The binder covers a surface of the DUF1788 domain-containing protein where helices bearing hydrophobic side chains meet loops rich in phenylalanine and leucine, with charged residues among both. It is a 63-residue minibinder whose first helix lies mainly against the loops and whose third lies mainly against the helices. All structures and binding effects described here are computed rather than measured, and may be mistaken.

Target sequence: MKDISEKFDHLYKVISSKSFLNKEALGGEIPFFISAYDAKKELLVDESIKLLINKLDTSGVPVLELNLYELVCEILENKGGVERMFKVEKLKSKEKFLRALQSSLNIHQVLMPLIQRKIEQANAHVYFLTGIGKVFPFIRSHNVLNNLQNIAKEAPTVAFFPGDYNGHTLNLFGLLKDDNYYRAFNIEKIEA

Starting binder sequence: MTREELKKLIKFLKEQGDPVSLASAKAHKEFLENNTPEEFEKDADYLSGKLFLKRIEYLKENR

The predicted pose of the binder on its target:
């Protein structure tokens, strides 16, 4: 991609196409796509994602955004807010604080059920996974992607990933060689 | 979290440039520099969790 504007013009053309919206995953696999971006441009990409969602919605392609940062905020507010967690940190041992935080944001027992409810309520034609960089290292991208594949089966998913993806390996922030991830396609290589 | 992951997180936080990310980067860097590998294994997840909450609090207030 030459710049962010060209990237998001291409994304709009691909995501709004009938072949993308109505197709089973390429090769019969789960329809997960990665849109990698330069982590230094996080704020510009955040703005561009909002604009893309609005444009797709206006064009009759409703999007459900699964923003991990906003989901974490929602979870914590329902459990007494960040204020409660700082109170636990102040009054309890380091181990108790860490376990309480981990339990509050448990991927299987808390995060995935919340996401599943949002998917069931939205009737969306495409899911956007966003905010991956904002929740690292407490919520790891490969854990979310692997678990999301079990519940995001009615529409394709586009994960906006701050780093690099070559179709096999995710490199968070362009710096962390994370686990291999073979269950997605690089959306930048899909012709509009 | 590994020491290599922490080093890369520090670089990412510095690249964000806002005061909270820079403060988090400094705190993580001081932890990395002032602890043995054994001490790091014991306390790294706690520090990361604490600083994660501070980042969430800041971003919520400054969205």
């Amino acid at each position: 991609m030459k710049d962010i504007s060209e990237k998001f013009d291409h994304l709009y053309k691909v995501i709004s196409s009938k072949s993308f919206l109505n197709k089973e995953a390429l090769g019969g696999e789960i329809p997960f796509f990665i849109s990698a971006y330069d982590a230094k441009k996080e704020l510009l990409v955040d703005e561009s994602i909002k604009l893309l969602i609005n444009k797709l919605d206006t064009s009759g392609v409703p999007v459900l955004e699964l923003n991990l940062y906003e989901l974490v905020c929602e979870i914590l507010e329902n459990k007494g807010g960040v204020e409660r967690m700082f109170k636990v940190e102040k009054l309890k041992s380091k181990e108790k604080f860490l376990r309480a935080l981990q339990s509050s944001l448990n991927i299987h027992q808390v995060l995935m059920p919340l996401i599943q409810r949002k998917i069931e309520q939205a009737n969306a034609h495409v899911y956007f996974l966003t905010g991956i960089g904002k929740v690292f290292p407490f919520i790891r991208s490969h854990n979310v992607l692997n678990n999301l594949q079990n519940i995001a089966k009615e529409a394709p998913t586009v994960a906006f990933f701050p780093g690099d993806y070559n179709g096999h390996t995710l490199n968070l922030f362009g710096l962390l060689k994370d686990d291999n991830y073979y269950r997605a396609f690089n959306i930048e290589k899909i012709e509009a | 979290m590994t020491r290599e992951e922490l080093k890369k997180l520090i670089k990412f936080l510095k690249e964000q440039g806002d005061p909270v990310s820079l403060a988090s980067a400094k705190a993580h860097k001081e932890f990395l520099e002032n602890n043995t590998p054994e001490e790091f294994e014991k306390d790294a997840d706690y520090l990361s969790g604490k600083l994660f909450l501070k980042r969430i609090e800041y971003l919520k207030e400054n969205r």

Each variant is built on and compared with the baseline, the best design up to that point. A substitution is carried forward only if it improves on that baseline.

The predicted result of Glu15→Arg is a neutral change. In the binder's first helix, Glu15 rests against target Lys40, whereas the arginine only grazes target Leu175. Reversing the charge has no evident cost in this background.

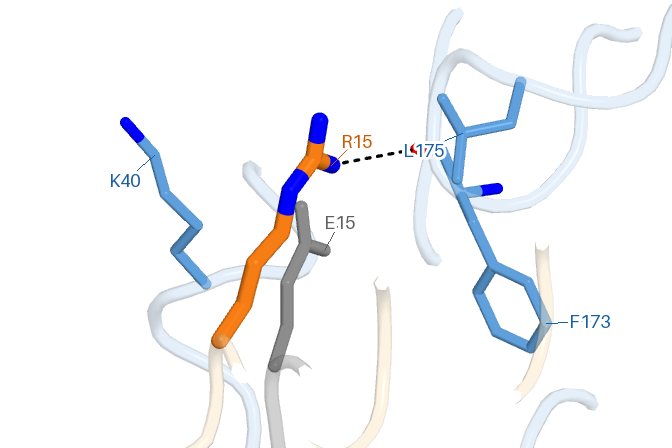
Glu15→Arg, with the old side chain in gray, the new one in orange, and target Lys40, Phe173 and Leu175 in blue. Each close-up shows one of several predicted models, with close polar atoms joined by dashes; the description keeps to bonds found in a majority of the models.

With Ile56→Tyr, the binder is predicted to hold the target about as firmly. This third-helix position exchanges packing against target Tyr69 and Val72 for contact with Cys73 and Val82 and a hydrogen bond to Glu77. Binder Phe52, Leu53 and Lys60 each lose a contact, which may offset what the larger ring gains.

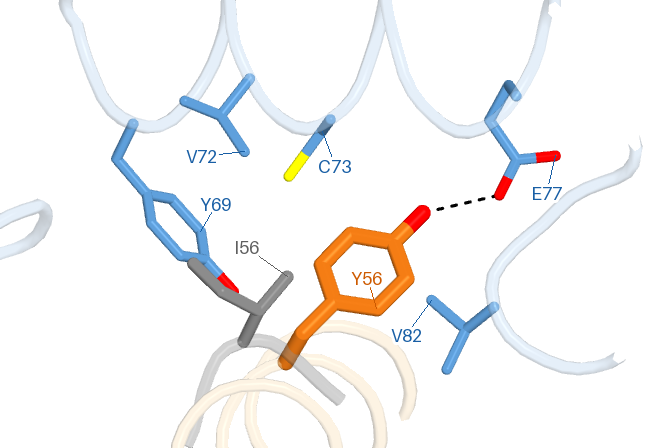
Ile56→Tyr, with target Tyr69, Val72, Cys73, Glu77 and Val82.

As for Arg63→Val, the modelled binder ends up binding about as well as before. The C-terminal arginine lies against target Tyr69 and forms a salt bridge with Glu70, while valine makes no lasting contact. Those terminal interactions therefore seem dispensable.

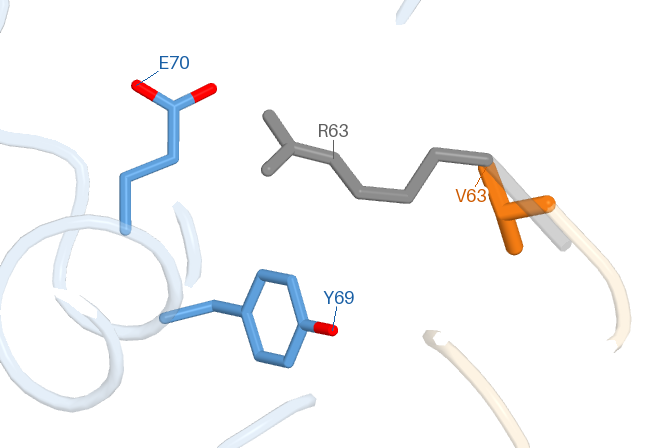
Arg63→Val, with target Tyr69 and Glu70.

Carrying Phe12→Tyr, the binder forms a stronger predicted interaction than the baseline does, and the substitution is kept. Both rings sit in the first helix against target Ala39 and Phe173, so the immediate contacts do not explain the gain. One possibility is that the added hydroxyl suits the polar groups nearby while the ring preserves the packing.

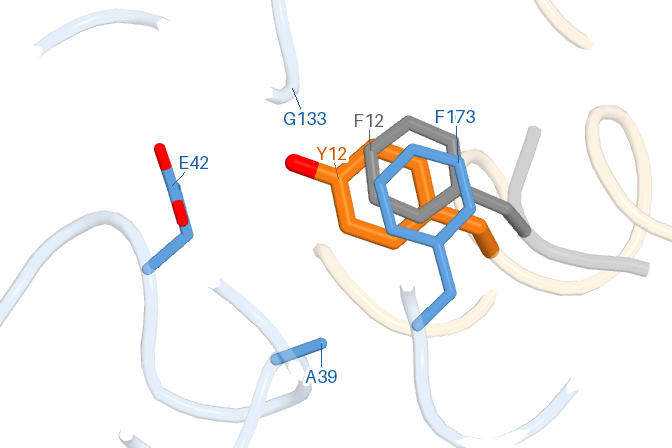
Phe12→Tyr, with target Ala39, Glu42, Gly133 and Phe173.

Once Lys8→Ala is introduced, the design is expected to bind more tightly, and alanine joins Tyr12 in the baseline. The lysine's hydrogen bond to the backbone of target Leu175 is lost, but packing against Leu175 and Leu176 remains. A small, helix-favoring residue probably fits beside these leucines better than a long, charged one.

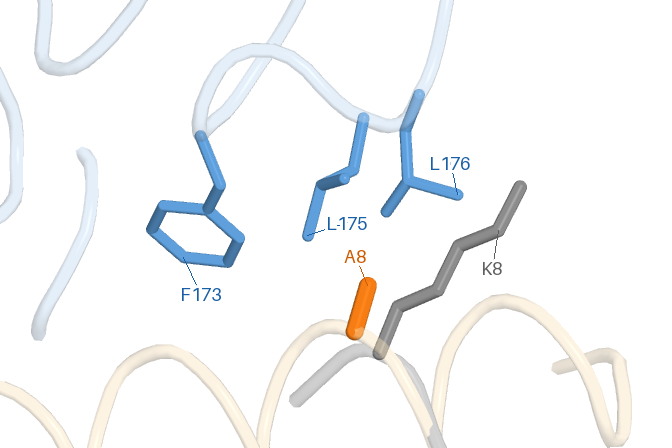
Lys8→Ala, with target Phe173, Leu175 and Leu176.

Arg63→Lys amounts to a neutral change in the prediction. In this baseline the arginine only brushes target Tyr69 and Glu70, and lysine finds no stable partner, so there appears to be little to lose.

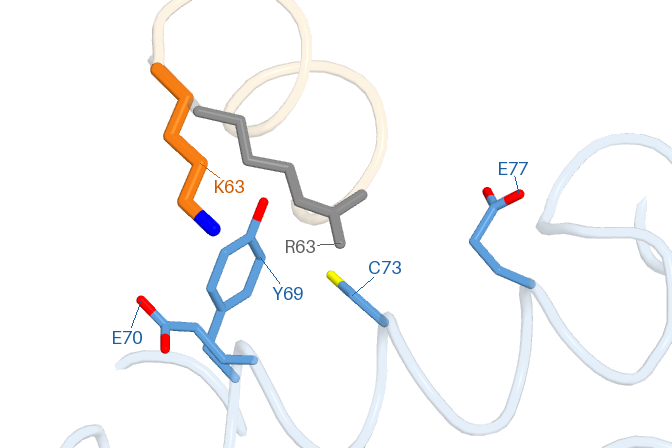
Arg63→Lys, with target Tyr69, Glu70, Cys73 and Glu77.

With Gln16→Met, the binder's computed hold on the target is essentially unchanged. This first-helix residue gives up a hydrogen bond to the backbone of target Ala39 and instead lies against Glu42 and Leu43, while binder Asp18 loses contact with that leucine. The exchange of a polar bond for packing seems roughly even.

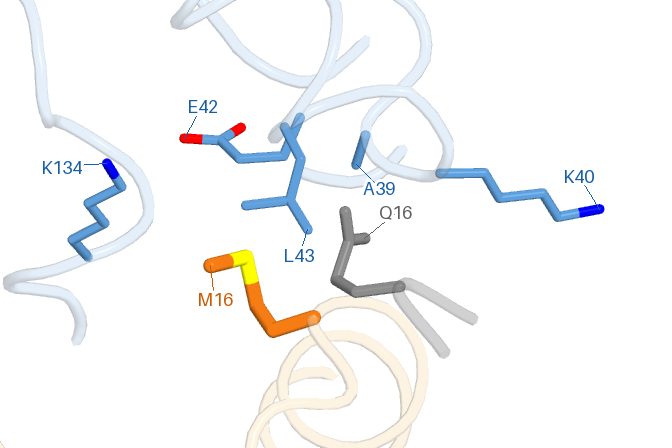
Gln16→Met, with target Ala39, Lys40, Glu42, Leu43 and Lys134.

Lys54→Ile leaves predicted binding about where it was. The third-helix lysine scarcely reaches target Phe86, and isoleucine settles against the ring. Binder Glu57, however, shifts from that ring to target Val82, so packing may be redistributed more than increased.

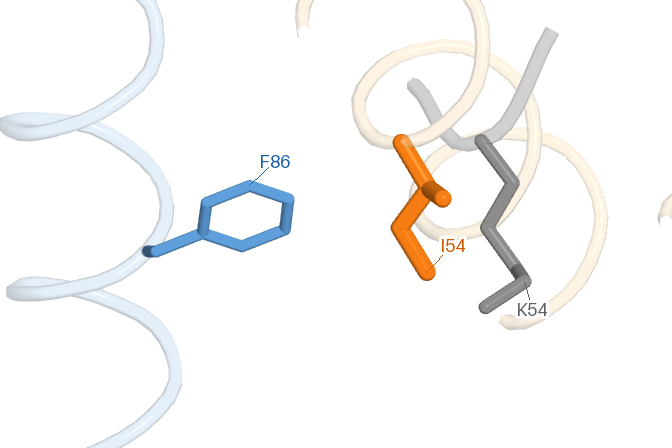
Lys54→Ile, with target Phe86.

Carrying Met1→Trp, the binder forms a weaker modelled interaction than the baseline. Both N-terminal side chains rest on target Pro137, and the contacts offer no clear reason for the decline.

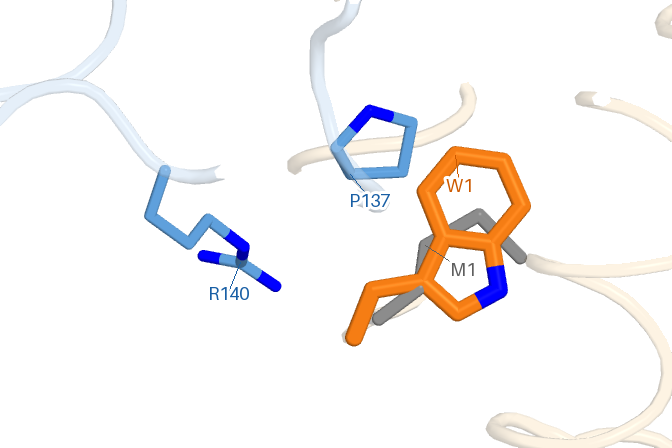
Met1→Trp, with target Pro137 and Arg140.

Once Met1→Tyr is introduced, the design becomes a weaker predicted binder. Contact with target Pro137 persists, but binder Asp18 loses target Leu43, and binder Arg55 goes from packing against target Lys134 to a potentially repulsive approach of like charges. Since both aromatic replacements fare worse, flexible methionine may fit beside the proline more easily than a rigid ring.

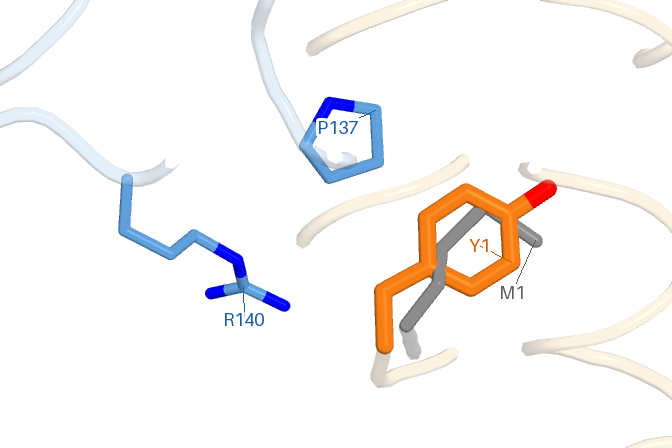
Met1→Tyr, with target Pro137 and Arg140.

The computed result of Ala8→Met is a setback. Alanine touches both target Leu175 and Leu176, whereas methionine retains only Leu175. Binder Tyr12 and Arg55 gain hydrogen bonds, but binder Gln16 loses its bond to target Ala39, and some packing is lost elsewhere. As with lysine, a long side chain here may disturb the seating of the first helix.

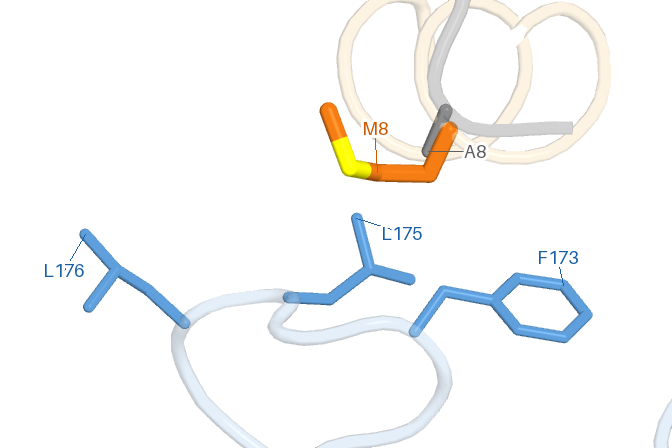
Ala8→Met, with target Phe173, Leu175 and Leu176.

With Asp45→Met, the binder is predicted to hold the target more firmly, and this variant becomes the baseline. In the third helix, aspartate meets only target Leu98, while methionine also reaches Pro137 and Phe138. A flexible, nonpolar chain plausibly suits this hydrophobic patch better than a carboxylate, which is costly to remove from water. Binder Lys11 and Tyr12 also gain hydrogen bonds to the backbone of target Phe173 and Lys134, respectively, although binder Lys50 loses its salt bridge with target Glu89.

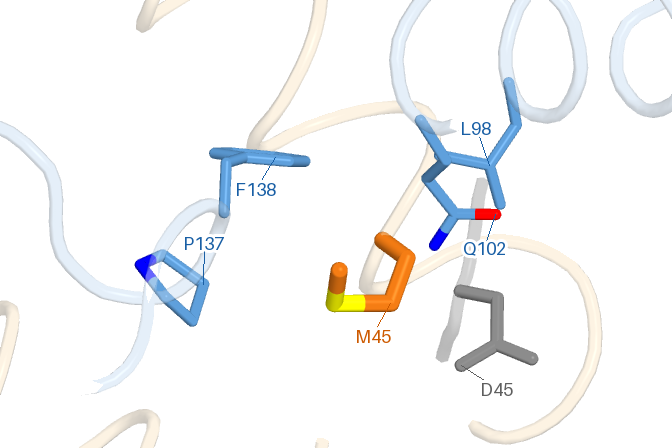
Asp45→Met, with target Leu98, Gln102, Pro137 and Phe138.

As for Ala8→Trp, the modelled binder ends up binding far worse. Tryptophan keeps target Leu175 and reaches Phe136 and Phe173, but loses Leu176. Its neighbors also give up contacts: binder Lys11 loses both its hydrogen bond to target Phe173 and its packing against Leu175, and binder Tyr12 parts from target Ala39. The bulky ring appears to make its own contacts at the expense of the surrounding helix.

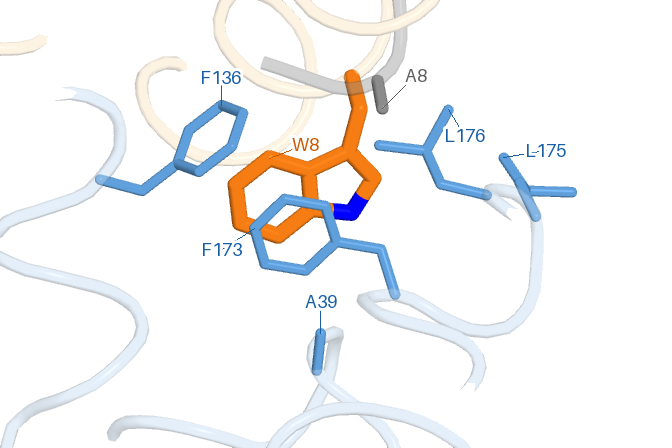
Ala8→Trp, with target Ala39, Phe136, Phe173, Leu175 and Leu176.

Carrying Glu15→Arg, now alongside Ala8, Tyr12 and Met45, the binder forms a weaker predicted interaction than the baseline. Either residue lies against target Lys40, and arginine removes a like-charge pairing with target Asp38. Yet binder Lys11 loses its hydrogen bond to target Phe173, and binder Tyr12 its contact with target Ala39. The starting design lacks that hydrogen bond, which may be why the same substitution is neutral there.

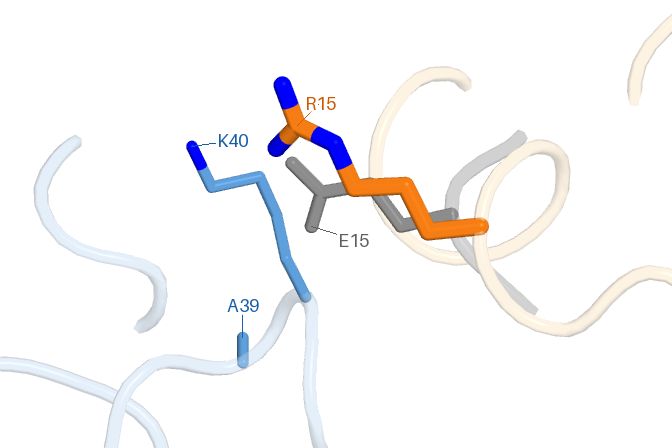
Glu15→Arg, with target Ala39 and Lys40.

Once Gln16→Val is introduced, expected binding is neither tighter nor weaker. In this baseline glutamine only skims target Ala39 and Glu42, whereas valine fits against Glu42 and Leu43. Binder Tyr12 loses its hydrogen bond and packing with target Lys134, possibly cancelling the benefit.

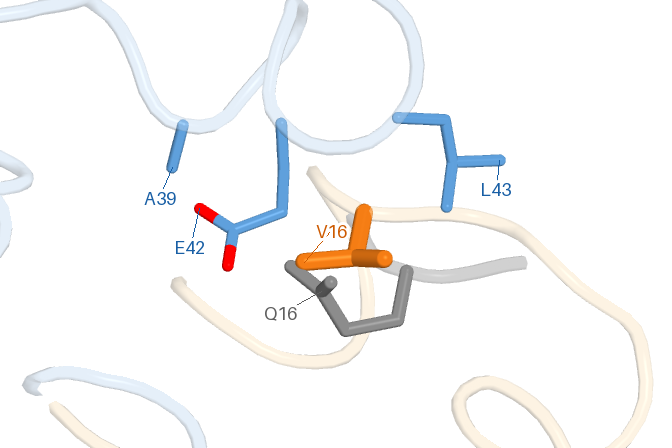
Gln16→Val, with target Ala39, Glu42 and Leu43.

The best design of the series combines Lys8→Ala, Phe12→Tyr and Asp45→Met. It is predicted to bind far better than the starting design, and its interface is modelled with confidence.

Final binder sequence: MTREELKALIKYLKEQGDPVSLASAKAHKEFLENNTPEEFEKDAMYLSGKLFLKRIEYLKENR

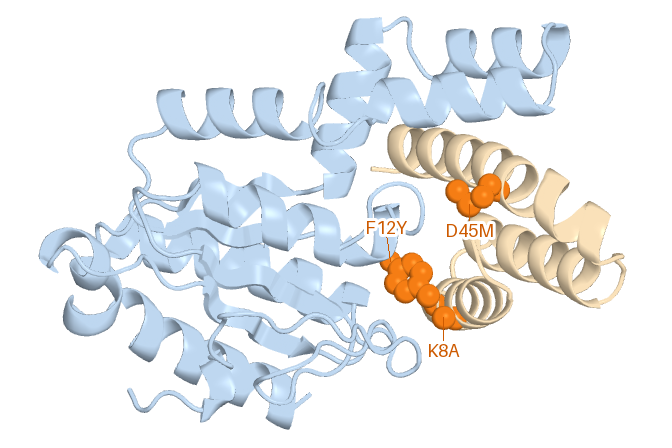
The final complex, with the target in pale blue, the binder in pale orange, and the side chains that differ from the start as orange spheres.

The predictions favor a binder whose first helix lies close against the target's loops. Binder position 8 does best with a small residue, alanine, beside target Leu175 and Leu176. Position 12 prefers tyrosine to phenylalanine: in the final model it packs against target Ala39 and Phe173 and forms hydrogen bonds with Glu42 and the Lys134 backbone. On the third helix, position 45 favors a flexible hydrophobic side chain spanning target Leu98, Pro137 and Phe138. Binder Leu9, Tyr46, Phe52 and Leu53 supply further packing, and binder Glu5, Asp43 and Lys60 form salt bridges with target Arg140, Lys94 and Glu77, respectively, although no variant tests these positions.

The substitutions tried at binder positions 16, 54, 56 and 63 make little predicted difference. The models argue against long or bulky residues at position 8, aromatic rings in place of Met1, and arginine at position 15 in the improved design. Across the series, they suggest judging each added contact by what its neighbors give up to accommodate it.